Side-chain changes at the interface between a nanobody and an ethylene-overproduction protein 1-like target

The site considered here poses a mixed chemical problem. A small greasy patch on helical surface lies beside a polar, partly acidic loop, so a binder must bury nonpolar side chains in one place and satisfy charge and hydrogen bonding a few ångströms away. The target is ethylene-overproduction protein 1-like from Pentapetalae, possibly a single domain of it, and the binder is a nanobody of 118 residues. Nothing here has been tested at the bench: the structures, and every effect on binding, are a model's predictions, and whether any of these designs truly binds is unknown.

Target sequence: MDDHKEAEAIAELTKVISFKPDLQLLHLRAASYDSMGDLTSTIRDCEAALCLDSSHTDTLDLYQKVQQRAKEQLPT

Starting nanobody: EVQLQASGGGLVQPGGSLRLSCAASGITSSINATSWYRQAPGKQREVVATIDNKGRISYQDSVEGRFTISRDMAKNTVYLQMNSLKPEDTAVYFCNALVRGIGFIQYWGQGTQVTVSS

Computed backbone of the complex, before any changes:
């Protein structure tokens, strides 16, 4: 797939997020990591976004889904 | 530790209304956000509406304007008022509490069935 574009997006988002954490940018970076199959980074960014706004429905939806996928891959 | 009990489901005709209740017990002061999810047969569970401990509210686009989430702090109960119901709203509805720990811990209530059909 086109992981090249996701990696470029993550690099740009990381620069801006490092300057000032932002709900929309953290969600977007989470979605980019999810597209690349990086479940750990997806979870981390979802949790950071939820710390800023725990009512954000798109992030809650992604978080619930990625945690379910992580459970299925690494059942503990 | 949090326990949730959802109620209020039923069978209604298109255009009808229902109000779901999610009563919380246990350490309810630890709840960061309460959400309603729904799951239709053969589909993935999806978030419908959320209210957090600061009163921030968000809705899924398909229900905004028709559904209203609200909270009664004295009763530790979150409500979902569902108006103008459509057959597409047919699903099992679940309430969920998001609790801050070393990440977030999610507590789920049992589902309540909502069926919208002629």
């Amino acid at each position: 797939m086109d992981d090249h574009k996701e990696a470029e997006a993550i690099a740009e988002l990381t620069k801006v997020i490092s300057f000032k954490p932002d709900l929309q940018l953290l969600h977007l970076r989470a979605a980019s990591y999810d597209s690349m199959g990086d479940l750990t980074s997806t979870i981390r960014d979802c949790e950071a976004a939820l710390c800023l706004d725990s009512s954000h429905t798109d992030t809650l939806d992604l978080y619930q889904k990625v945690q379910q996928r992580a459970k299925e891959q690494l059942p503990t | 530790e949090v326990q949730l009990q959802a109620s209020g489901g039923g069978l209604v005709q298109p255009g009808g209304s229902l109000r779901l209740s999610c009563a919380a017990s246990g350490i309810t002061s630890s709840i960061n956000a309460t959400s309603w999810y729904r799951q239709a047969p053969g589909k993935q569970r999806e978030v419908v509406a959320t209210i957090d401990n600061k009163g921030r509210i968000s809705y899924q686009d398909s229900v905004e304007g028709r559904f209203t989430i609200s909270r009664d702090m004295a009763k530790n109960t979150v409500y979902l008022q569902m108006n103008s119901l459509k057959p597409e709203d047919t699903a099992v509805y679940f309430c969920n509490a998001l609790v801050r720990g070393i990440g977030f811990i999610q507590y789920w209530g049992q589902g309540t069935q909502v069926t919208v059909s002629s």

On the target, Leu50, Cys51, Leu60 and Tyr63 supply most of the greasy surface, Asp53, Ser54 and Ser55 form the polar loop, and Glu47, Asp61, Gln64, Lys65 and Gln67 surround them. In the starting model, the binder's Phe104 covers Glu47, Leu50, Cys51 and Tyr63. Its Arg56 forms a salt bridge with Asp53, and its Asn32, Asp52 and Ser58 hydrogen-bond to the loop. Framework residues Tyr37, Gln44, Val47 and Trp108 rest on the helix that carries Asp61, Gln64 and Lys65. Each variant below is built on the current lead, at first the starting design.

1. For the S35Q/T50Q variant, predicted affinity for the target falls far below that of the current lead, which is retained. In the lead, the binder's Thr50 rests against Ser55 and Leu60 of the target, while Ser35 only comes near Leu60. With both changes the model no longer finds a placement it trusts. Two longer, polar side chains may suit the surroundings of Leu60 poorly, but the pair cannot be separated.

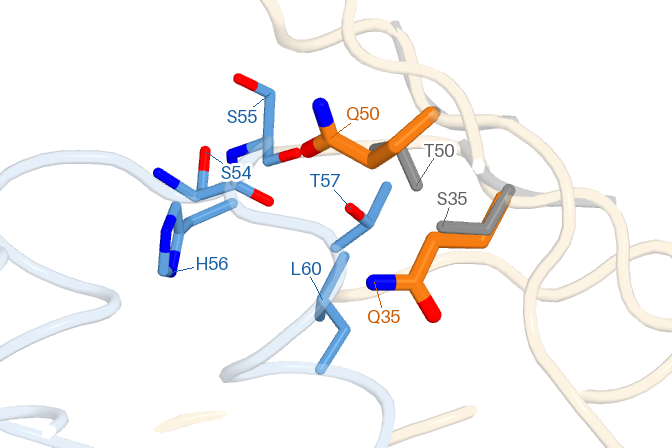
S35Q/T50Q, laid onto the earlier pose, with the old side chains in gray, the new ones in orange and target residues including Ser55 and Leu60 in blue. The close-ups each come from a single predicted structure, whose polar contacts are dashed; the description keeps to bonds found in a majority of the models.

2. R56Y/S58L weakens binding greatly, according to the model, and is not carried forward. Before the changes, the binder's Arg56 pairs with Asp53 and hydrogen-bonds to the backbone of Leu52, and Ser58 hydrogen-bonds to the backbone of Ser55 while touching Thr57. Afterwards no reliable pose remains. Tyrosine cannot replace arginine's positive charge and leucine cannot hydrogen-bond through its side chain, which probably matters beside this polar loop.

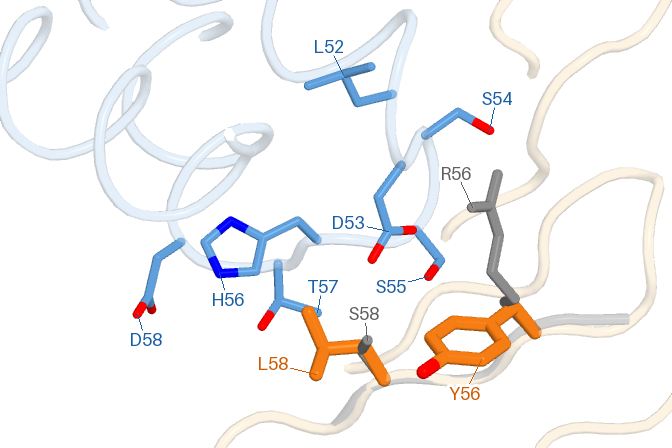
R56Y/S58L, laid onto the earlier pose, near target residues Leu52, Asp53, Ser55 and Thr57.

3. The T50P/D52S variant binds the target better, probably, and becomes the current lead. Pro50 keeps the contacts with Ser55 and Leu60 and adds Thr57. Asp52 had hydrogen-bonded to Ser54 but sat close to the like-charged Asp53; Ser52 only brushes Ser54 and Ser55. Elsewhere, the backbone of Asn32 now hydrogen-bonds to Ser54 and Arg45 hydrogen-bonds to Gln64, while Arg56 packs less closely on Asp53. Relief of the acid-acid repulsion may contribute, though the two changes are not tested apart.

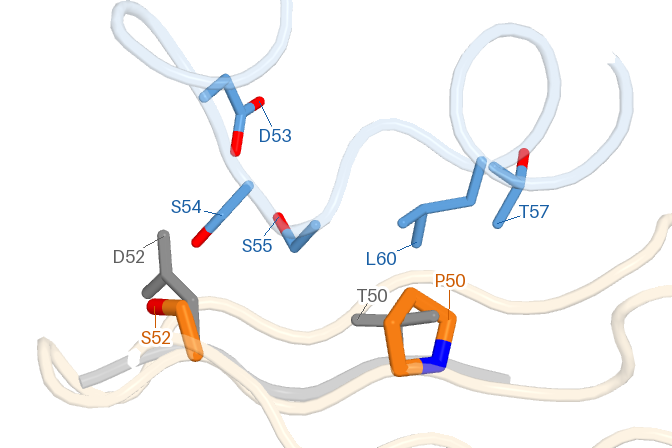
T50P/D52S beside target residues Asp53, Ser54, Ser55, Thr57 and Leu60.

4. In the N32Q/S35Q/L98V variant, the predicted bond with the target is much weaker than in the current lead, which stands. Gln32 keeps the backbone hydrogen bond to Ser54, Gln35 makes only marginal contact with Ser55 and Leu60, and Val98 settles on Leu60. The whole pose shifts, however. Gln106 gains contacts with Leu60, but Tyr37 leaves Gln64, Gln44 leaves Lys65 and the backbone of Arg45 loses its bond to Gln64. Losing this framework support plausibly outweighs the gains; which change causes the shift is unclear.

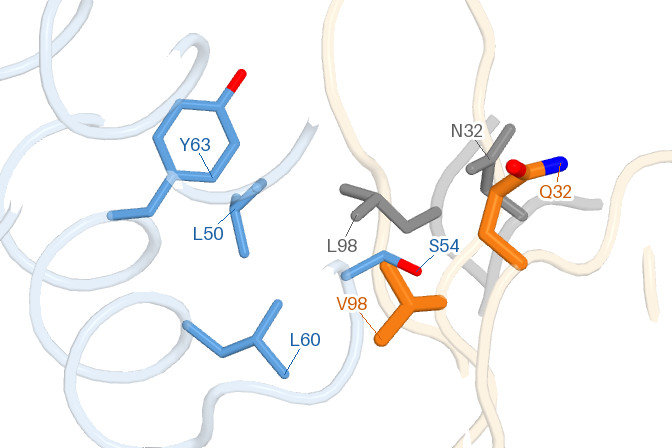
N32Q/S35Q/L98V around target residues Leu50, Ser54, Leu60 and Tyr63.

5. The binder is altered by A33V/L98I, and its grip on the target is thereby much loosened, the model suggests. The current lead is kept. Its Ala33 sits against Ser54, and its Leu98 lies near Leu50, Ser54, Leu60 and Tyr63 without firm contact. Neither new side chain has a dependable pose. Valine is bulkier than alanine, so crowding at Ser54 is possible, but the contacts do not settle the matter.

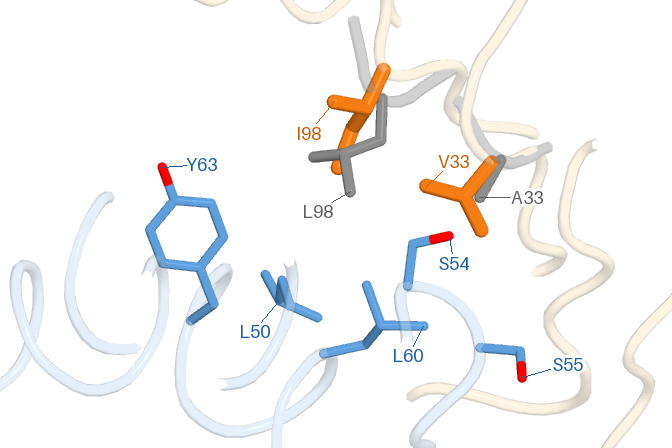
A33V/L98I, laid onto the earlier pose, near target residues Leu50, Ser54, Leu60 and Tyr63.

6. For the R56M variant, affinity for the target is predicted to fall far below the current lead's, so Arg56 stays. This single change removes the salt bridge between the binder's Arg56 and the target's Asp53, and the model can no longer place the complex with confidence. Methionine is uncharged and cannot answer the aspartate, which is the likely reason for the loss.

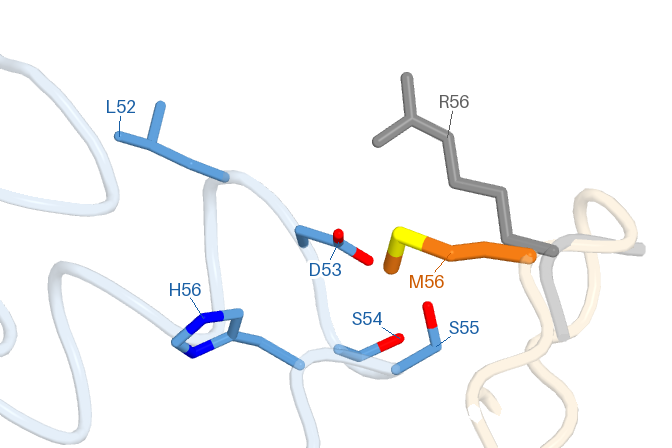
R56M, laid onto the earlier pose, near target residues Asp53, Ser54 and Ser55.

7. Y59W weakens binding, by the model's estimate, and the current lead is unchanged. The loss is plain rather than large. Both the old tyrosine and the new tryptophan sit only at the margin of Thr57. The differences appear at neighbors: Arg45 loses its hydrogen bond to Gln64, and Pro50 no longer rests on Thr57. The larger ring may disturb its surroundings without earning a contact of its own.

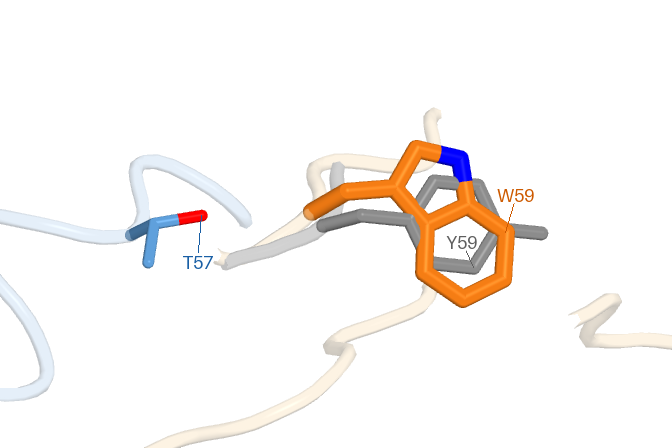
Y59W beside target residue Thr57.

8. The Q106M variant binds the target better, probably, and is the new current lead. Gln106 touches Tyr63 and hydrogen-bonds to Gln67. Met106 gives up that hydrogen bond, stays on Tyr63 and extends to Gln64, while the backbone of Phe104 gains a hydrogen bond to Glu47. A flexible nonpolar side chain seems a better match for the tyrosine face than an amide.

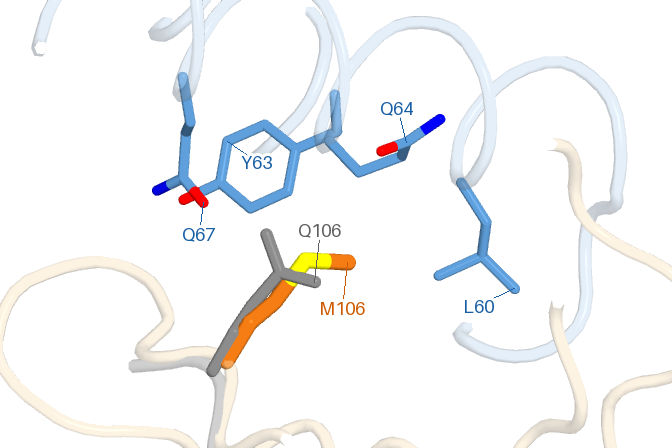
Q106M among target residues Leu60, Tyr63, Gln64 and Gln67.

9. In the K54I variant, the predicted bond with the target is about as strong as in the current lead, which is retained. Neither Lys54 nor Ile54 makes a lasting contact with the target. Position 54 appears to lie outside the working interface, so even exchanging a charged side chain for a greasy one has little to act on.

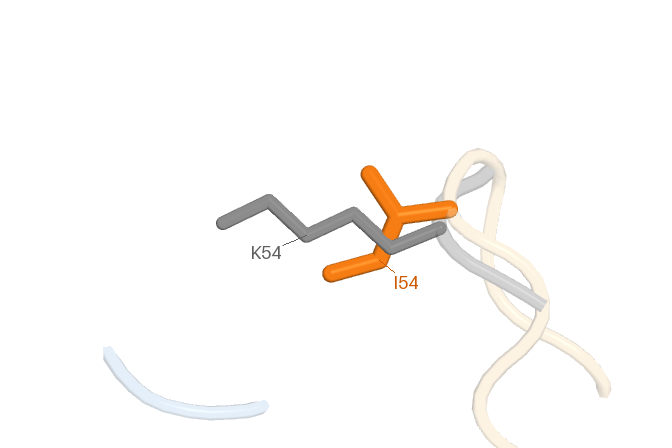
K54I, with no target residue close enough to be drawn.

10. The binder is altered by S52F, and its predicted grip on the target is thereby greatly loosened; Ser52 remains in the lead. The small serine lies lightly against Ser54 and Ser55. With phenylalanine in its place, no credible pose emerges. A bulky aromatic group is probably too large, and too greasy, for this part of the polar loop.

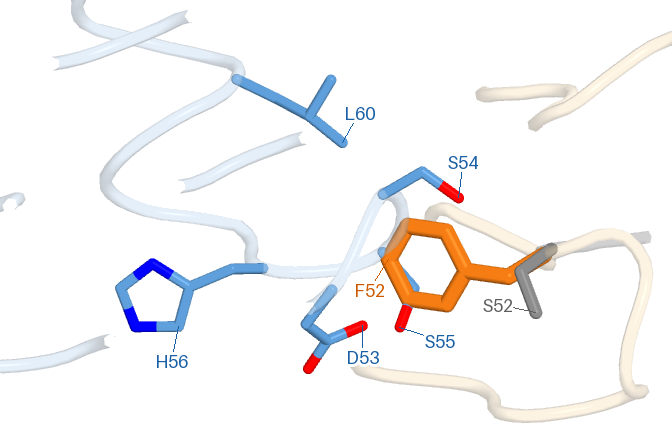
S52F, laid onto the earlier pose, near target residues Asp53, Ser54 and Ser55.

11. For the A33V/P50T/R100I variant, predicted affinity falls plainly relative to the current lead, which is not replaced. Thr50 keeps the contacts with Ser55, Thr57 and Leu60 and adds a hydrogen bond to the backbone of Ser55. Val33 touches the loop more loosely than Ala33 does, and Ile100 moves from the edge of Cys51 to that of Leu50 and Ser54. Backbone hydrogen bonds from Asn32 to Ser54, and from Phe104 to Glu47 and Tyr63, disappear. Their loss may outweigh the one bond gained, but no single change can be blamed.

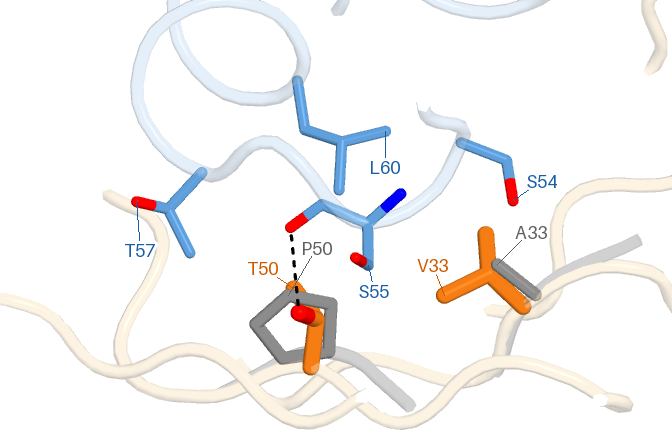
A33V and P50T, from the A33V/P50T/R100I variant, near target residues Ser54, Ser55, Thr57 and Leu60.

12. P50Y/R56Y/Y59F weakens binding greatly, on the model's reckoning, and is set aside. In the lead, Pro50 covers Ser55, Thr57 and Leu60, Arg56 lies near Asp53 and Ser55, and Tyr59 skirts Thr57. None of these arrangements survives in a trustworthy pose. The loss of positive charge beside Asp53 is a reasonable suspect, although three changes arrive together.

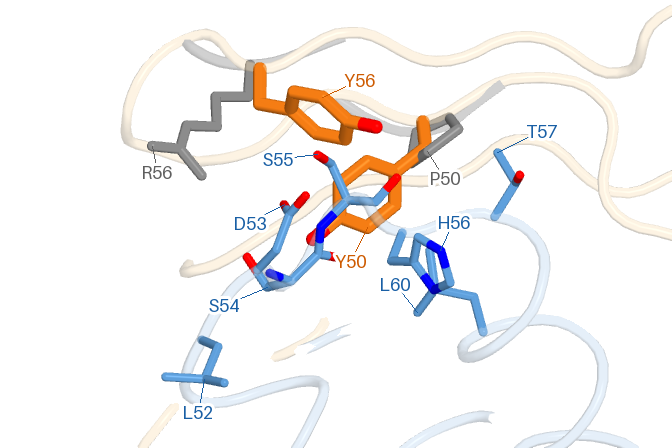
P50Y and R56Y, from the P50Y/R56Y/Y59F variant, laid onto the earlier pose near target residues Asp53, Ser55, Thr57 and Leu60.

13. The A33E/Y59R variant binds the target far worse, probably, and the current lead holds. Ala33 rests on Ser54, with Tyr59 at the edge of Thr57; after the changes the model offers no firm placement. Glu33 brings a negative charge to a loop that already contains Asp53, so repulsion is a likely factor. The share due to Arg59 is unknown.

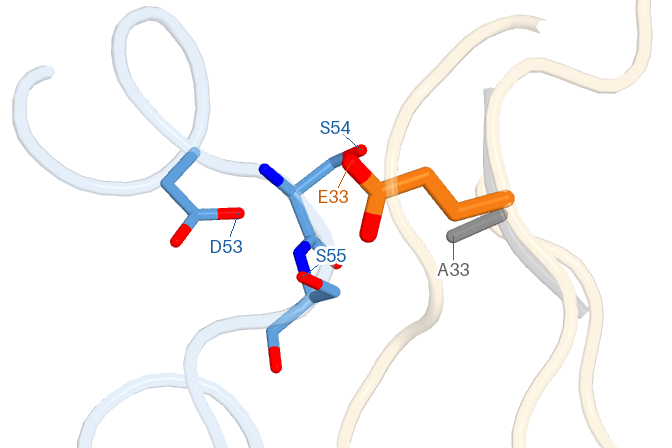
A33E, from the A33E/Y59R variant, laid onto the earlier pose near target residues Asp53, Ser54 and Ser55.

14. In the G103D/F104V variant, the bond with the target is predicted to be far weaker than in the current lead, which continues unchanged. Phe104 covers Glu47, Leu50, Cys51 and Tyr63, and its backbone hydrogen-bonds to Glu47 and Tyr63. Gly103 passes close to Glu47. No confident arrangement remains afterwards. Valine offers less surface than phenylalanine, and Asp103 sets an acid near an acid; either could do harm.

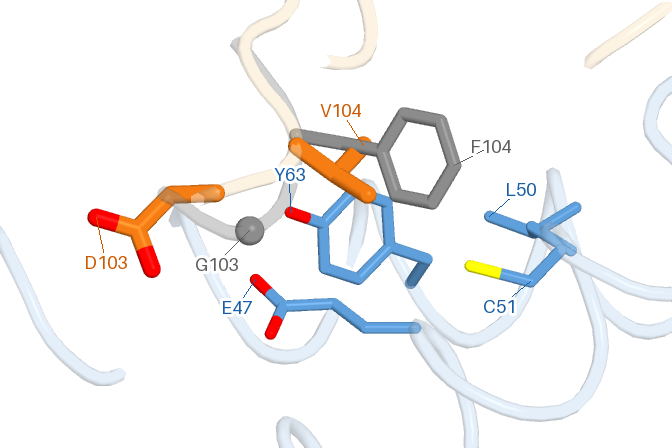
G103D/F104V around target residues Glu47, Leu50, Cys51 and Tyr63.

15. The binder is altered by P50Q/Y59W/R100Q, and its grip on the target is thereby much loosened, as far as the model can tell. The lead is kept. Its Pro50 lies on Ser55, Thr57 and Leu60, while Tyr59 and Arg100 have only slight contact, with Thr57 and Cys51 respectively. The variant yields no reliable pose. Polar glutamine may serve poorly against Leu60, but the three changes are confounded.

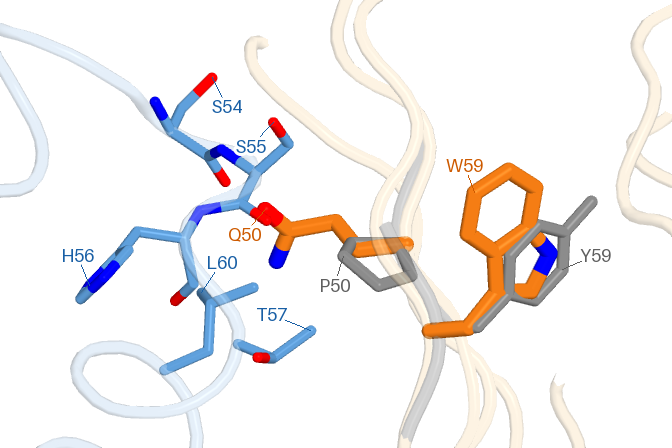
P50Q and Y59W, from the P50Q/Y59W/R100Q variant, laid onto the earlier pose near target residues Ser55, Thr57 and Leu60.

16. For the F104T variant, predicted affinity drops far below that of the current lead, and Phe104 is retained. Here position 104 changes alone. Threonine is small and partly polar, whereas phenylalanine spreads over Glu47, Leu50, Cys51 and Tyr63. Without the aromatic ring the model loses its confident pose, presumably because the greasy patch is left uncovered.

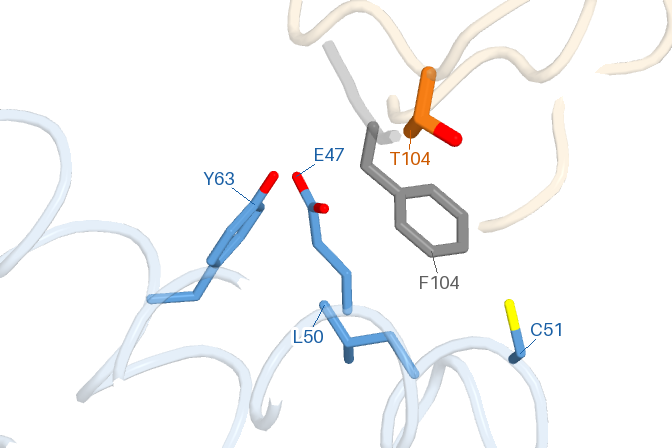
F104T, laid onto the earlier pose, near target residues Glu47, Leu50, Cys51 and Tyr63.

17. T34I/S58G/R100K improves binding, the model predicts, and is carried forward as the lead. Residue 34 has no lasting target contact before or after. Gly58 gives up the serine's hydrogen bond to the backbone of Ser55 and only grazes Ser55 and Thr57. Lys100 now rests on Cys51, which Arg100 merely approached, while the backbone of Phe104 loses its bond to Glu47. The firmer contact at Cys51 may help, but these mixed contacts do not fully explain the gain, and the three changes are not separated.

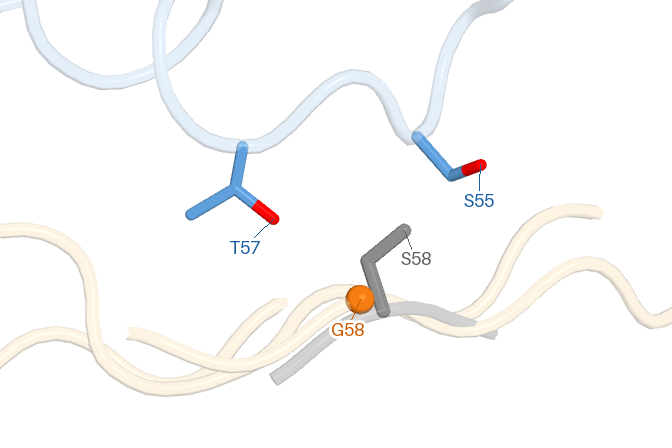
S58G, from the T34I/S58G/R100K variant, near target residues Ser55 and Thr57.

The last variant is the best overall. It differs from the starting design by T34I, T50P, D52S, S58G, R100K and Q106M, and is predicted to bind far better than that design, with moderate confidence in its interface.

Final nanobody: EVQLQASGGGLVQPGGSLRLSCAASGITSSINAISWYRQAPGKQREVVAPISNKGRIGYQDSVEGRFTISRDMAKNTVYLQMNSLKPEDTAVYFCNALVKGIGFIMYWGQGTQVTVSS

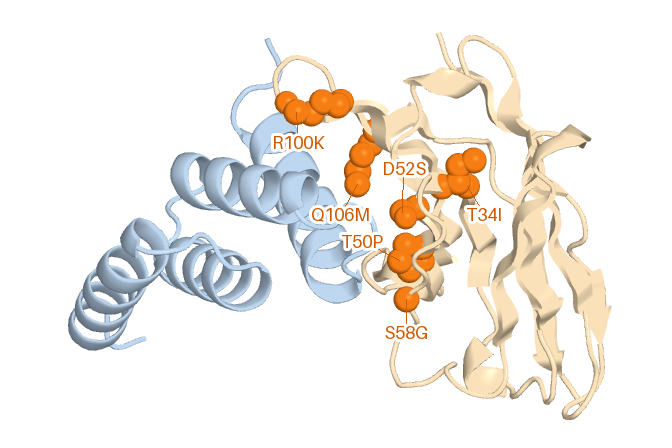
The whole final complex, with the target in pale blue, the binder in pale orange and the side chains that differ from the start as orange spheres.

Taken together, the predictions favor a binder that meets the greasy patch with an aromatic side chain and the acidic loop with a positive one. Position 104 calls for phenylalanine over Leu50, Cys51 and Tyr63; threonine alone is very costly there. Position 56 calls for arginine opposite Asp53, since methionine alone is equally unwelcome. Position 106 favors methionine against Tyr63 and Gln64. Position 52 should stay small: serine appears in the improved designs, and phenylalanine fails by itself. Tyrosine is preferable to tryptophan at position 59, while position 54 seems free to vary.

Other lessons are less certain because changes came together. Proline at position 50 accompanies a gain, and glutamine, tyrosine and threonine there appear only in weaker variants. Alanine at position 33 looks safer than valine or glutamate, and leucine at position 98 safer than valine or isoleucine. Lysine at position 100 and glycine at position 58 belong to the best design, but their separate worth is unknown. The framework contacts of Tyr37, Gln44, Arg45, Val47 and Trp108 with the target's Thr57, Asp61, Gln64 and Lys65 are never altered directly, yet seem worth preserving. Above all, the predictions advise against adding acid near Glu47 or Asp53, removing the positive charge at position 56, or stripping the aromatic ring from position 104.